A binder at this site has to recognise a largely polar surface, where loops rich in aspartate and glutamate sit alongside lysines and a few aromatic rings. Such groups are already well solvated, so covering them usually pays only when the binder supplies suitable charges, hydrogen bonds or close packing in place of water.

The target is an Activator of Hsp90 ATPase homologue 1/2-like C-terminal domain-containing protein from the Bacteroidota/Chlorobiota group, and the binder is an antibody Fv. All structures and binding outcomes here come from prediction, not measurement.

Target sequence: MSDSIKLTATIPVTPKVVYNAWLNKDEHSAFTKSKAEITKQLHSNFSAFDGYITGRIELLHMNKRIFLTWRTTDFTEDQPDSNVELFFHKVAKGTKIELIHSNLPEGTADKYKKEWKDNYFNLLKAYFGNK

Starting Fv: VH: EVQLVQSGAEVKKPGASVKVSCKASGYELKFVKLYWVRQAPGQGLEWIGEIKVRDGKTNFNEKFKSRATLTVDTSTSTAYLELSSLRSEDTAVYYCARGNAMQYWGQGTLVTVSS VL: DIQMTQSPSSLSASVGDRVTITCKASQNIKRRLAWFQQKPGKAPKGLIRSANILLSGVPSRFSGSGSGTDFTLTISSLQPEDFATYYCQQNYNGTITFGQGTKVEIK

Computed backbone of the complex, before any changes:
């Protein structure tokens, strides 16, 4: 019916640092090397990767959790937005980001799992110094 | 910052082809979609087509599909529109555009088709 | 083919006026509607996406509304720099068409 993804990655900075970098348009654009428009504001619209990704922020729990709606330009008009939850867990080595991505179009989980790894987690590790 | 810089004006005869370039700068282009739009003198805007940089896939306005070719050279970050079998009604300013809902546009390239 | 019809074709207004431009789609396009501004001799500039989402750097006096077939661009207090032609654009289901434009003249 629909697809879902669960991924984790460890980023060598505090939850405060990576949470706020995600929600800042200049830092988000810097670590992705792509244009992002995002504001740390409930119910605001965001975009990333030059408009490839769009959505709306539905929940912000300071330094701990972001819940947002999410779609790409590869979604069809009949496909509803998916849902993304990001949890920022403090760990000894920095932050363990837990991603839960649900309500994806059927058959797309492997595609977007690879994109999360390549375009977010690996880029965050590089940006914050984890080589 | 996002910037699109297009090639200079062209004068062509009917039946010829034209190739307009659009160089993109600023951020990485992997997920960028580049659009081409034209505007005849005193007229409105007309979508020609678009190309995804990542995989080269195109989508065209049916009016242009048989005559238009869109390409991207990722090594130079340059997109190209080639329009063949030119007619006088193809005289227009040709724009490339990118970003969420075509937010960012090149400066335009005047193509004049006259005998 | 999805046709986009703008109203009016042109209008004249004074600085400070509230200006409303409408755009009608020939079929339901949900909220897949954008607005553009074009000044003479210049490339178009994006104003609004998804019917009502203001793009970065666009003054807050611009707003958009509507869904389905009927859409509106509003300038709440017209400024001298708002002299331009305005276009709506549908981007529904893999096609793109523009309205014919609305010329706004400032007195």
């Amino acid at each position: 019916m629909s697809d879902s993804i669960k991924l984790t990655a460890t980023i060598p900075v505090t939850p405060k640092v990576v949470y706020n970098a995600w929600l800042n348009k200049d830092e988000h654009s810097a670590f992705t090397k792509s244009k992002a428009e995002i504001t740390k504001q409930l119910h605001s619209n965001f975009s990333a990767f030059d408009g490839y990704i769009t959505g709306r922020i539905e929940l912000l729990h300071m330094n701990k959790r972001i819940f947002l709606t999410w779609r790409t330009t590869d979604f069809t008009e009949d496909q509803p937005d998916s849902n993304v939850e990001l949890f920022f867990h403090k760990v000894a080595k920095g932050t363990k980001i837990e991603l839960i991505h649900s309500n994806l179009p059927e058959g797309t989980a492997d595609k977007y799992k690879k994109e999360w790894k390549d375009n977010y987690f690996n880029l965050l590790k590089a940006y914050f110094g984890n080589k | 910052e996002v910037q699109l810089v297009q090639s200079g004006a062209e004068v062509k005869k009917p039946g010829a082809s034209v190739k307009v370039s659009c160089k993109a700068s600023g951020y990485e282009l992997k997920f960028v979609k580049l659009y081409w739009v034209r505007q005849a003198p005193g007229q409105g805007l007309e979508w020609i087509g678009e190309i995804k940089v990542r995989d080269g896939k195109t989508n065209f306005n049916e009016k242009f599909k048989s005559r238009a070719t869109l390409t991207v050279d990722t090594s130079t970050s340059t997109a190209y529109l080639e329009l063949s079998s030119l007619r006088s009604e193809d005289t227009a300013v040709y724009y490339c555009a990118r970003g969420n809902a075509m937010q960012y546009w090149g400066q335009g390239t005047l193509v004049t088709v006259s005998s | 083919d999805i046709q986009m019809t703008q109203s009016p074709s042109s209008l004249s207004a004074s600085v400070g006026d509230r200006v409303t431009i409408t755009c009608k789609a020939s079929q339901n396009i949900k909220r897949r509607l954008a607005w553009f501004q074009q000044k003479p001799g210049k490339a178009p500039k994006g104003l609004i996406r998804s019917a009502n989402i203001l793009l970065s750097g666009v003054p807050s006096r611009f707003s958009g509304s509507g869904s389905g077939t009927d859409f509106t661009l509003t300038i709440s207090s017209l400024q001298p720099e708002d002299f331009a032609t305005y276009y709506c654009q549908q981007n529904y289901n893999g096609t793109i068409t523009f309205g014919q434009g609305t010329k706004v003249e400032i007195k």

Numbering is sequential along each chain. H: and L: mark the antibody's heavy and light chains, and unprefixed residues belong to the target. Each round is built on and compared with the template, the best design so far, which is initially the starting Fv.

Round 1 introduces H:F31L/L:K30A and ranks far worse. In the template, H:Phe31 in CDR-H1 rests against Phe49, Tyr52 and Asn119, while L:Lys30 in CDR-L1 forms a salt bridge with Asp78 and hydrogen-bonds to the Glu77 backbone. The variant has no reliable pose. Losing the ring, the charge or both could be responsible.

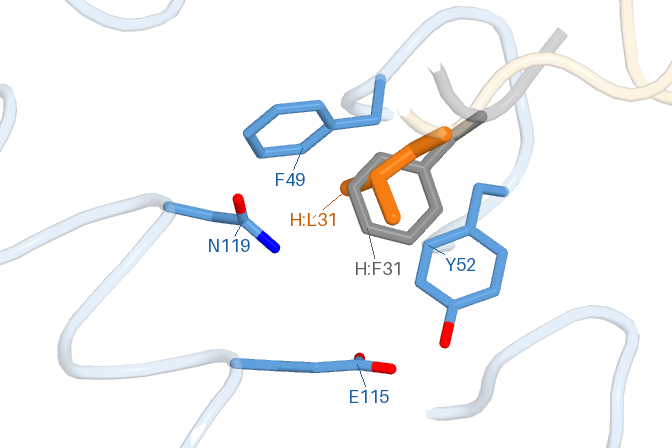
H:F31L is shown near Phe49, Tyr52, Glu115 and Asn119, with the old side chain gray, the new one orange and target residues blue. Throughout, dashed lines are the polar contacts of just the one model drawn; the description keeps to bonds found in a majority of the models.

In round 2, L:K30R/L:Y92H is predicted to bind more tightly. L:Arg30 keeps both of the lysine's interactions and also packs against Glu77. In CDR-L3, L:His92 adds a hydrogen bond to Glu77, where tyrosine only packed, and the L:Asn93 backbone gains one too. Fuller pairing of this acidic loop probably helps, though neither replacement can take the credit alone. Both enter the template.

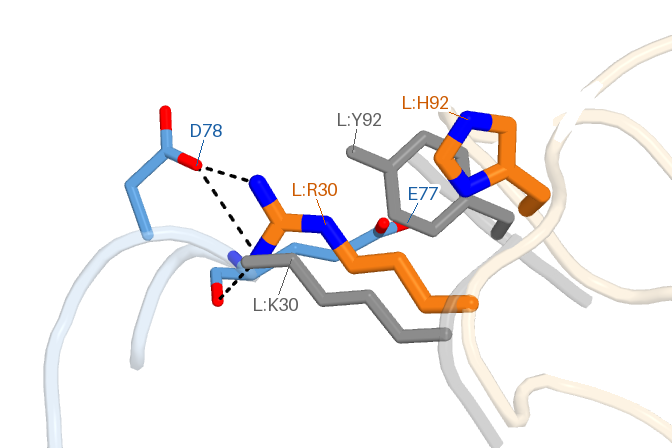
L:K30R/L:Y92H is shown beside Glu77 and Asp78.

Round 3 tries H:N100Y in CDR-H3, which comes out behind in the prediction. The asparagine lies against Gly51. Tyrosine keeps that contact, reaches Ser47 and Thr54, and makes a backbone-to-backbone hydrogen bond with Asp50. These added contacts do not explain the setback, so a larger footprint is no guarantee of improvement.

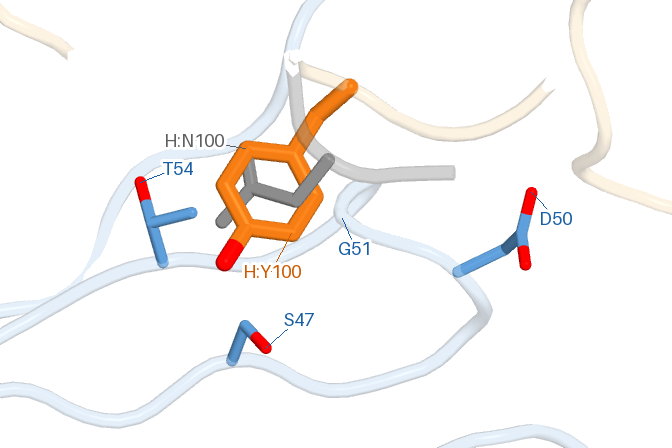
H:N100Y is shown with Ser47, Asp50, Gly51 and Thr54.

H:Y27A/H:G99Y, in round 4, ranks far worse. The template's H:Tyr27, in CDR-H1, lies across Ser29, Lys33, Ser34 and Lys35, and the backbone of H:Gly99, in CDR-H3, hydrogen-bonds to Asp50. No dependable pose emerges. Alanine would give up broad packing and tyrosine might crowd Asp50, but their effects cannot be separated.

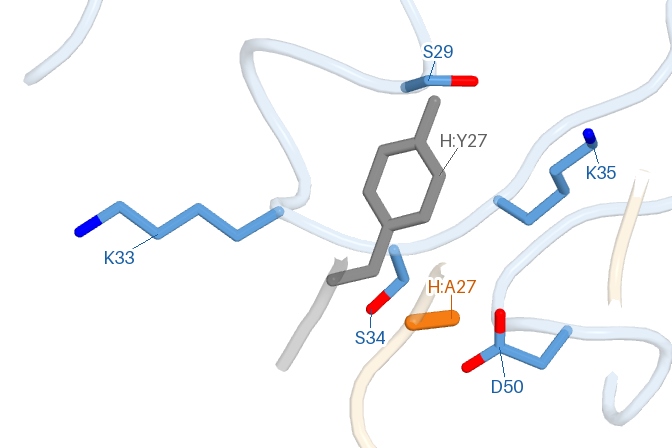
H:Y27A is shown with Ser29, Lys33, Ser34, Lys35 and Asp50.

Round 5 puts asparagine at both positions, H:Y27N/H:G99N, and falls far behind in the prediction, again without a trustworthy pose. A short amide probably cannot cover the lysine-bearing loop as the ring does, and it still adds bulk where glycine approaches Asp50.

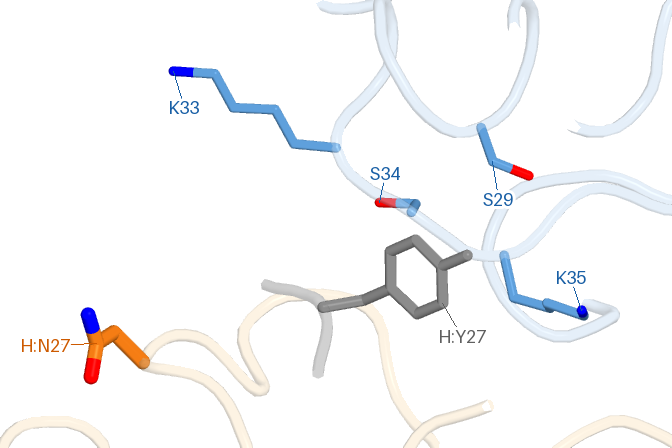
H:Y27N is shown near Ser29, Lys33, Ser34 and Lys35, with the variant laid onto the template's pose.

With L:I53L in round 6, predicted binding is essentially unchanged. Both side chains at this CDR-L2 position rest on Asn45 in a target strand, suggesting that the contact is indifferent to where the chain branches. The template keeps isoleucine.

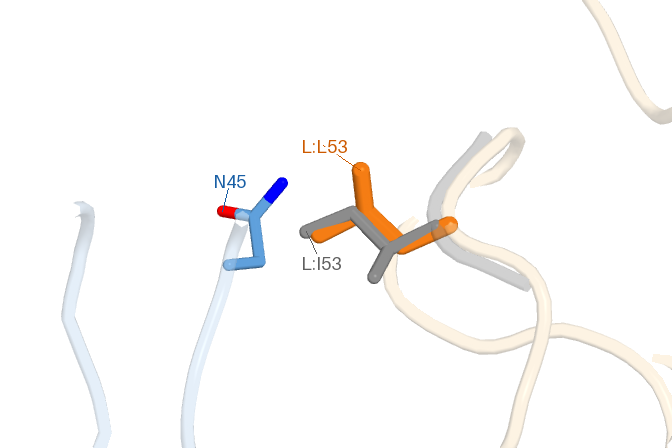
L:I53L is shown beside Asn45.

Round 7 makes L:R30H, which is predicted to bind more weakly. Arginine's salt bridge to Asp78 and its contacts with Glu77 disappear, and histidine finds no steady partner. Elsewhere, H:Glu1 loses a salt bridge with Lys35. Shorter and mostly neutral, histidine probably lacks the reach and charge to engage the acidic loop from here.

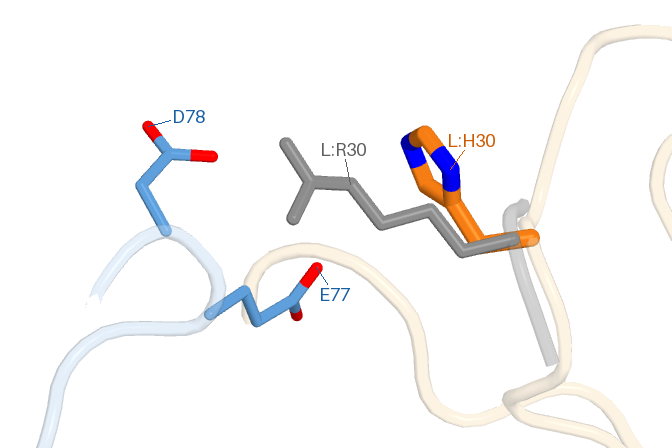
L:R30H is shown with Glu77 and Asp78.

In round 8, L:R32N/L:S56A ranks far worse. L:Arg32 in CDR-L1 packs against Glu77 and pairs with its charge, whereas asparagine offers only a hydrogen bond. In CDR-L2, alanine at L:56 still touches Glu37, as serine did. The lost salt bridge is the more obvious suspect, but removing the hydroxyl may contribute.

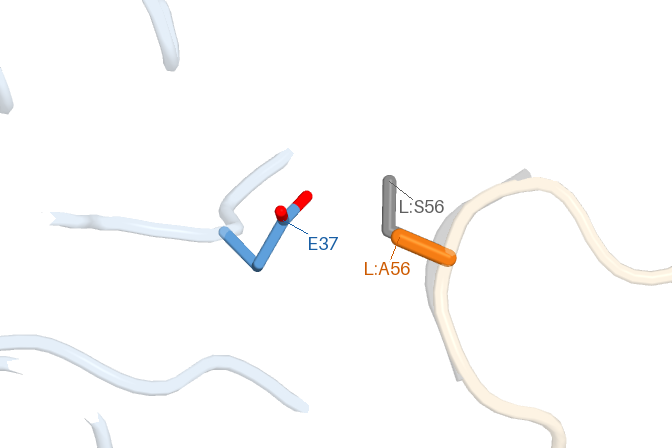
L:S56A is shown beside Glu37.

H:G99R/L:H92W, in round 9, comes out far behind in the prediction, and its placement on the target is uncertain. Arginine could in principle complement Asp50, but it may not fit where glycine's backbone makes the bond. Tryptophan, meanwhile, puts a bulkier ring where histidine hydrogen-bonded to Glu77. Either could be at fault.

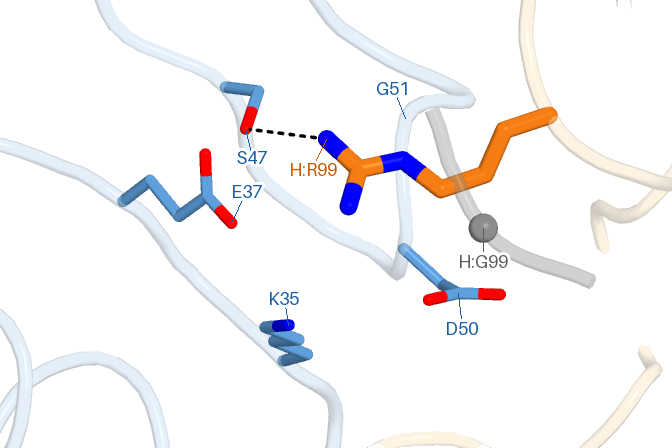
H:G99R is shown among Lys35, Glu37, Ser47, Asp50 and Gly51.

Round 10 combines H:R98K/L:S56A and is predicted to bind much more weakly. Lysine preserves the CDR-H3 salt bridge to Asp50, and L:Ala56 touches Phe46 as well as Glu37. The surroundings shift, however: H:Gly99 loses its bond to Asp50, L:Arg30 its bond to the Glu77 backbone, and L:Ile53 its contact with Asn45. H:Asn100 gains contacts with Asp50 and Thr73, and L:Arg49 a bond to Thr54. Conserving charge may not be enough to hold the arrangement, although L:S56A again clouds the attribution.

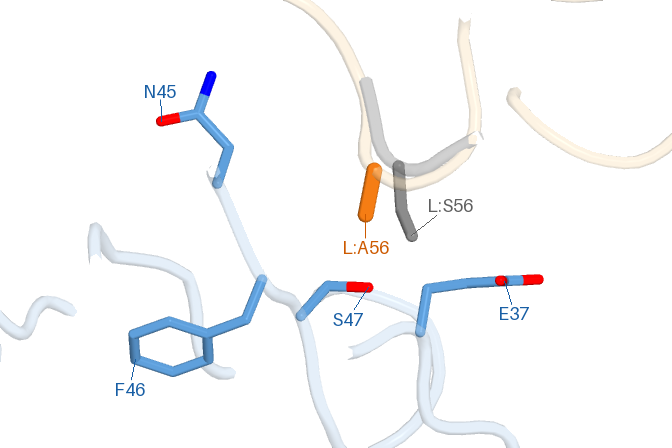
L:S56A is shown with Glu37, Asn45, Phe46 and Ser47, with the old binder laid onto the new pose.

For round 11, H:F31L/L:R30K ranks far worse. Leucine still meets Phe49 and Tyr52 but misses the helix residues Glu115 and Asn119, which phenylalanine reaches in this template. L:Lys30 only grazes Glu77 and Asp78, and H:Tyr104 picks up a contact with Lys35. Lysine at L:30 paired with Asp78 in the starting Fv, so its weak engagement here may depend on its surroundings. Neither replacement is isolated.

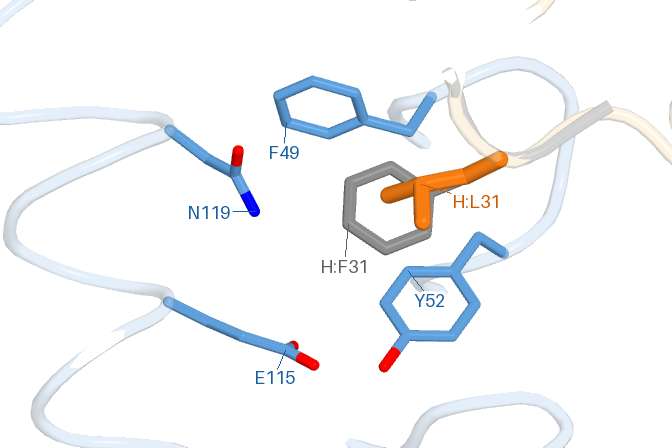
H:F31L is shown with Phe49, Tyr52, Glu115 and Asn119.

Round 12 makes the framework replacement L:R49Y, which comes out ahead in the prediction. Arginine only brushes Asn45, Phe46 and Thr54, and tyrosine just as lightly meets the first two. H:Asn100 gains a contact with Ser47, while H:Glu1 loses its salt bridge with Lys35. These contacts do not readily explain the gain, though removing a charge with no acidic target partner may help. L:Tyr49 joins the template.

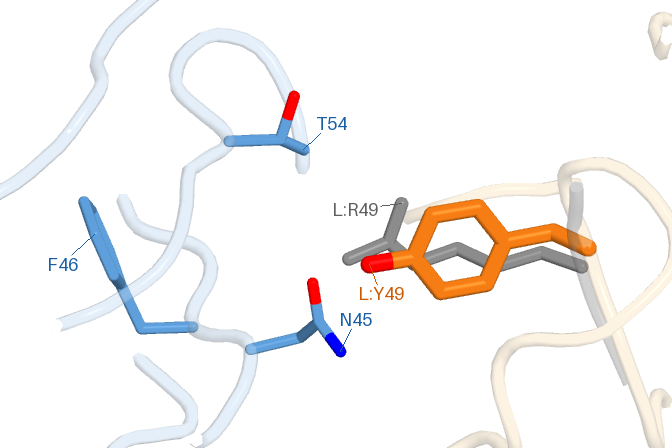
L:R49Y is shown near Asn45, Phe46 and Thr54.

H:G99Y/L:R30S, in round 13, ranks far worse and yields no credible pose. It places a ring at the close approach to Asp50 and removes the long cation that pairs with Asp78. Both acidic loops could therefore be disturbed at once.

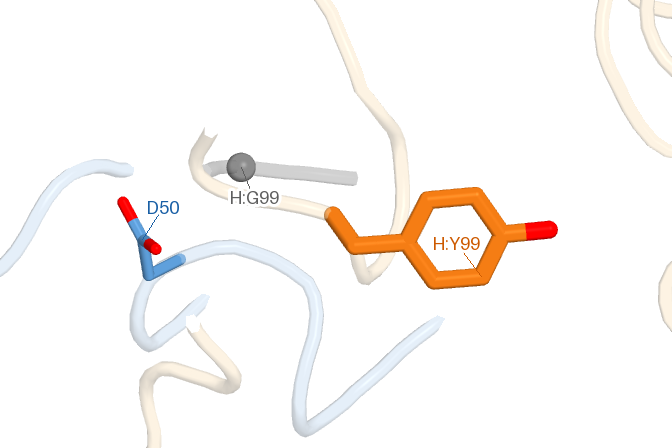
H:G99Y is shown beside Asp50, with the variant laid onto the template's pose.

In round 14, H:G99S alone is predicted to bind more weakly. Serine keeps the backbone bond to Asp50 and adds packing against it. H:Asn100 trades Ser47 for Thr73, H:Tyr104 loses a hydrogen bond to Glu37, and H:Lys30 gains one to Asn119. Even a small side chain appears to nudge CDR-H3 out of its preferred position.

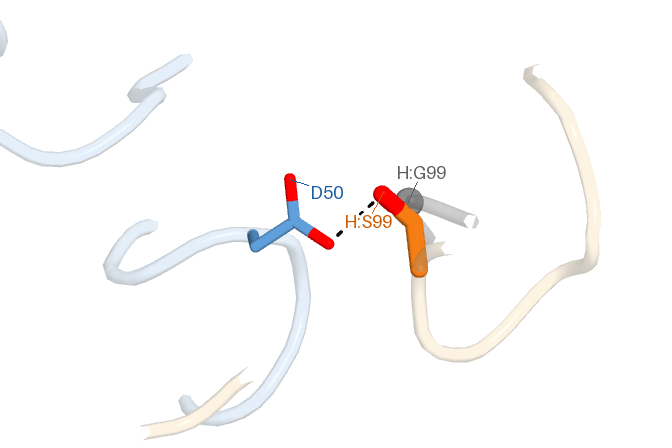
H:G99S is shown beside Asp50.

Round 15 introduces H:Y27H/H:F31H, which lands far behind in the prediction with no reliable pose. Both positions stay aromatic, but imidazole is smaller and more polar. It may be a poor substitute against the Lys33 to Lys35 loop, against Phe49 and Tyr52, or in both places.

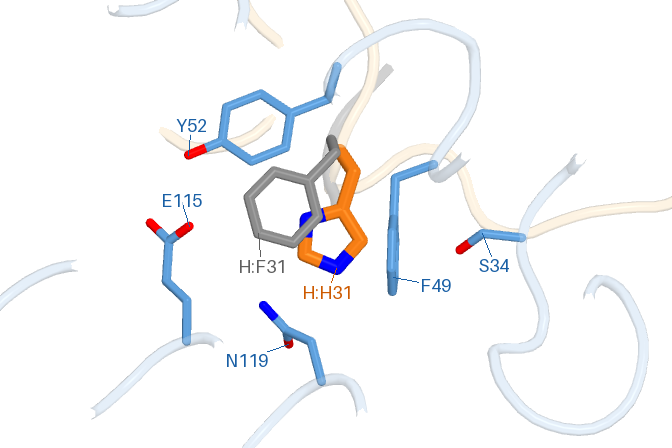
H:F31H is shown with Ser34, Phe49, Tyr52, Glu115 and Asn119, with the variant laid onto the template's pose.

H:G99T, in round 16, ranks far worse. Threonine presses against Asp50, but the backbone hydrogen bond is gone. As with serine, H:Asn100 moves from Ser47 to Thr73 and H:Lys30 bonds to Asn119. The branched side chain probably distorts this tight approach further, which fits the poor showing of every variant that replaces this glycine.

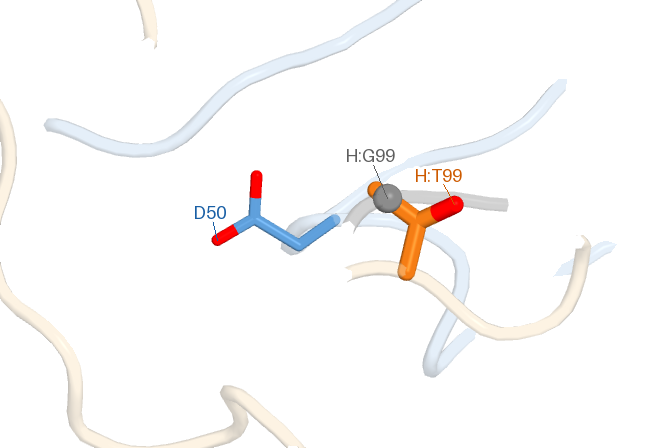
H:G99T is shown beside Asp50.

The best design overall is the template from round 12, carrying L:K30R/L:R49Y/L:Y92H. It ranks better than the starting Fv, and its interface is predicted with confidence.

Final Fv: VH: EVQLVQSGAEVKKPGASVKVSCKASGYELKFVKLYWVRQAPGQGLEWIGEIKVRDGKTNFNEKFKSRATLTVDTSTSTAYLELSSLRSEDTAVYYCARGNAMQYWGQGTLVTVSS VL: DIQMTQSPSSLSASVGDRVTITCKASQNIRRRLAWFQQKPGKAPKGLIYSANILLSGVPSRFSGSGSGTDFTLTISSLQPEDFATYYCQQNHNGTITFGQGTKVEIK

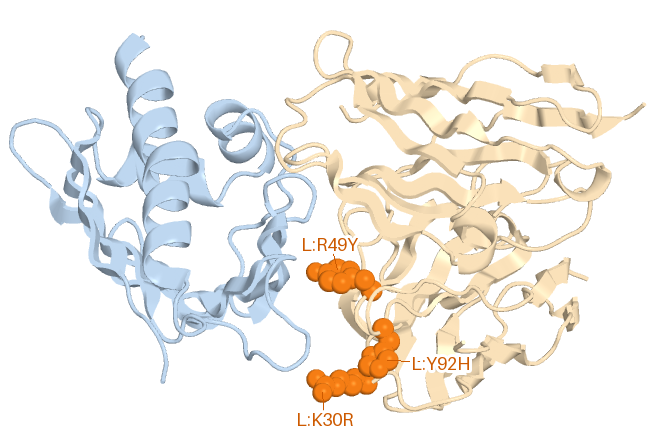
The whole final complex is shown with the target pale blue, the binder pale orange and the side chains that differ from the start as orange spheres.

The predictions favor a binder that meets the target's acidic loops with long cations and hydrogen-bond donors. L:Arg30, L:Arg32, L:His92 and the L:Asn93 backbone surround Glu77 and Asp78. H:Arg98 and the H:Gly99 backbone hold Asp50, while H:Lys52 and H:Arg54, never varied, pair with Asp74. Large rings appear to suit H:27, over the lysine-bearing loop, and H:31, against Phe49 and Tyr52. Tyrosine is preferred to arginine at L:49, and either isoleucine or leucine serves at L:53.

The clearest things to avoid are a side chain at H:99, histidine at L:30 and tyrosine at H:100. Shrinking the CDR-H1 rings, replacing L:Arg32 or H:Arg98, and removing the L:Ser56 hydroxyl, which bonds to Glu37 in the final model, also look unfavorable, though that evidence comes only from paired replacements.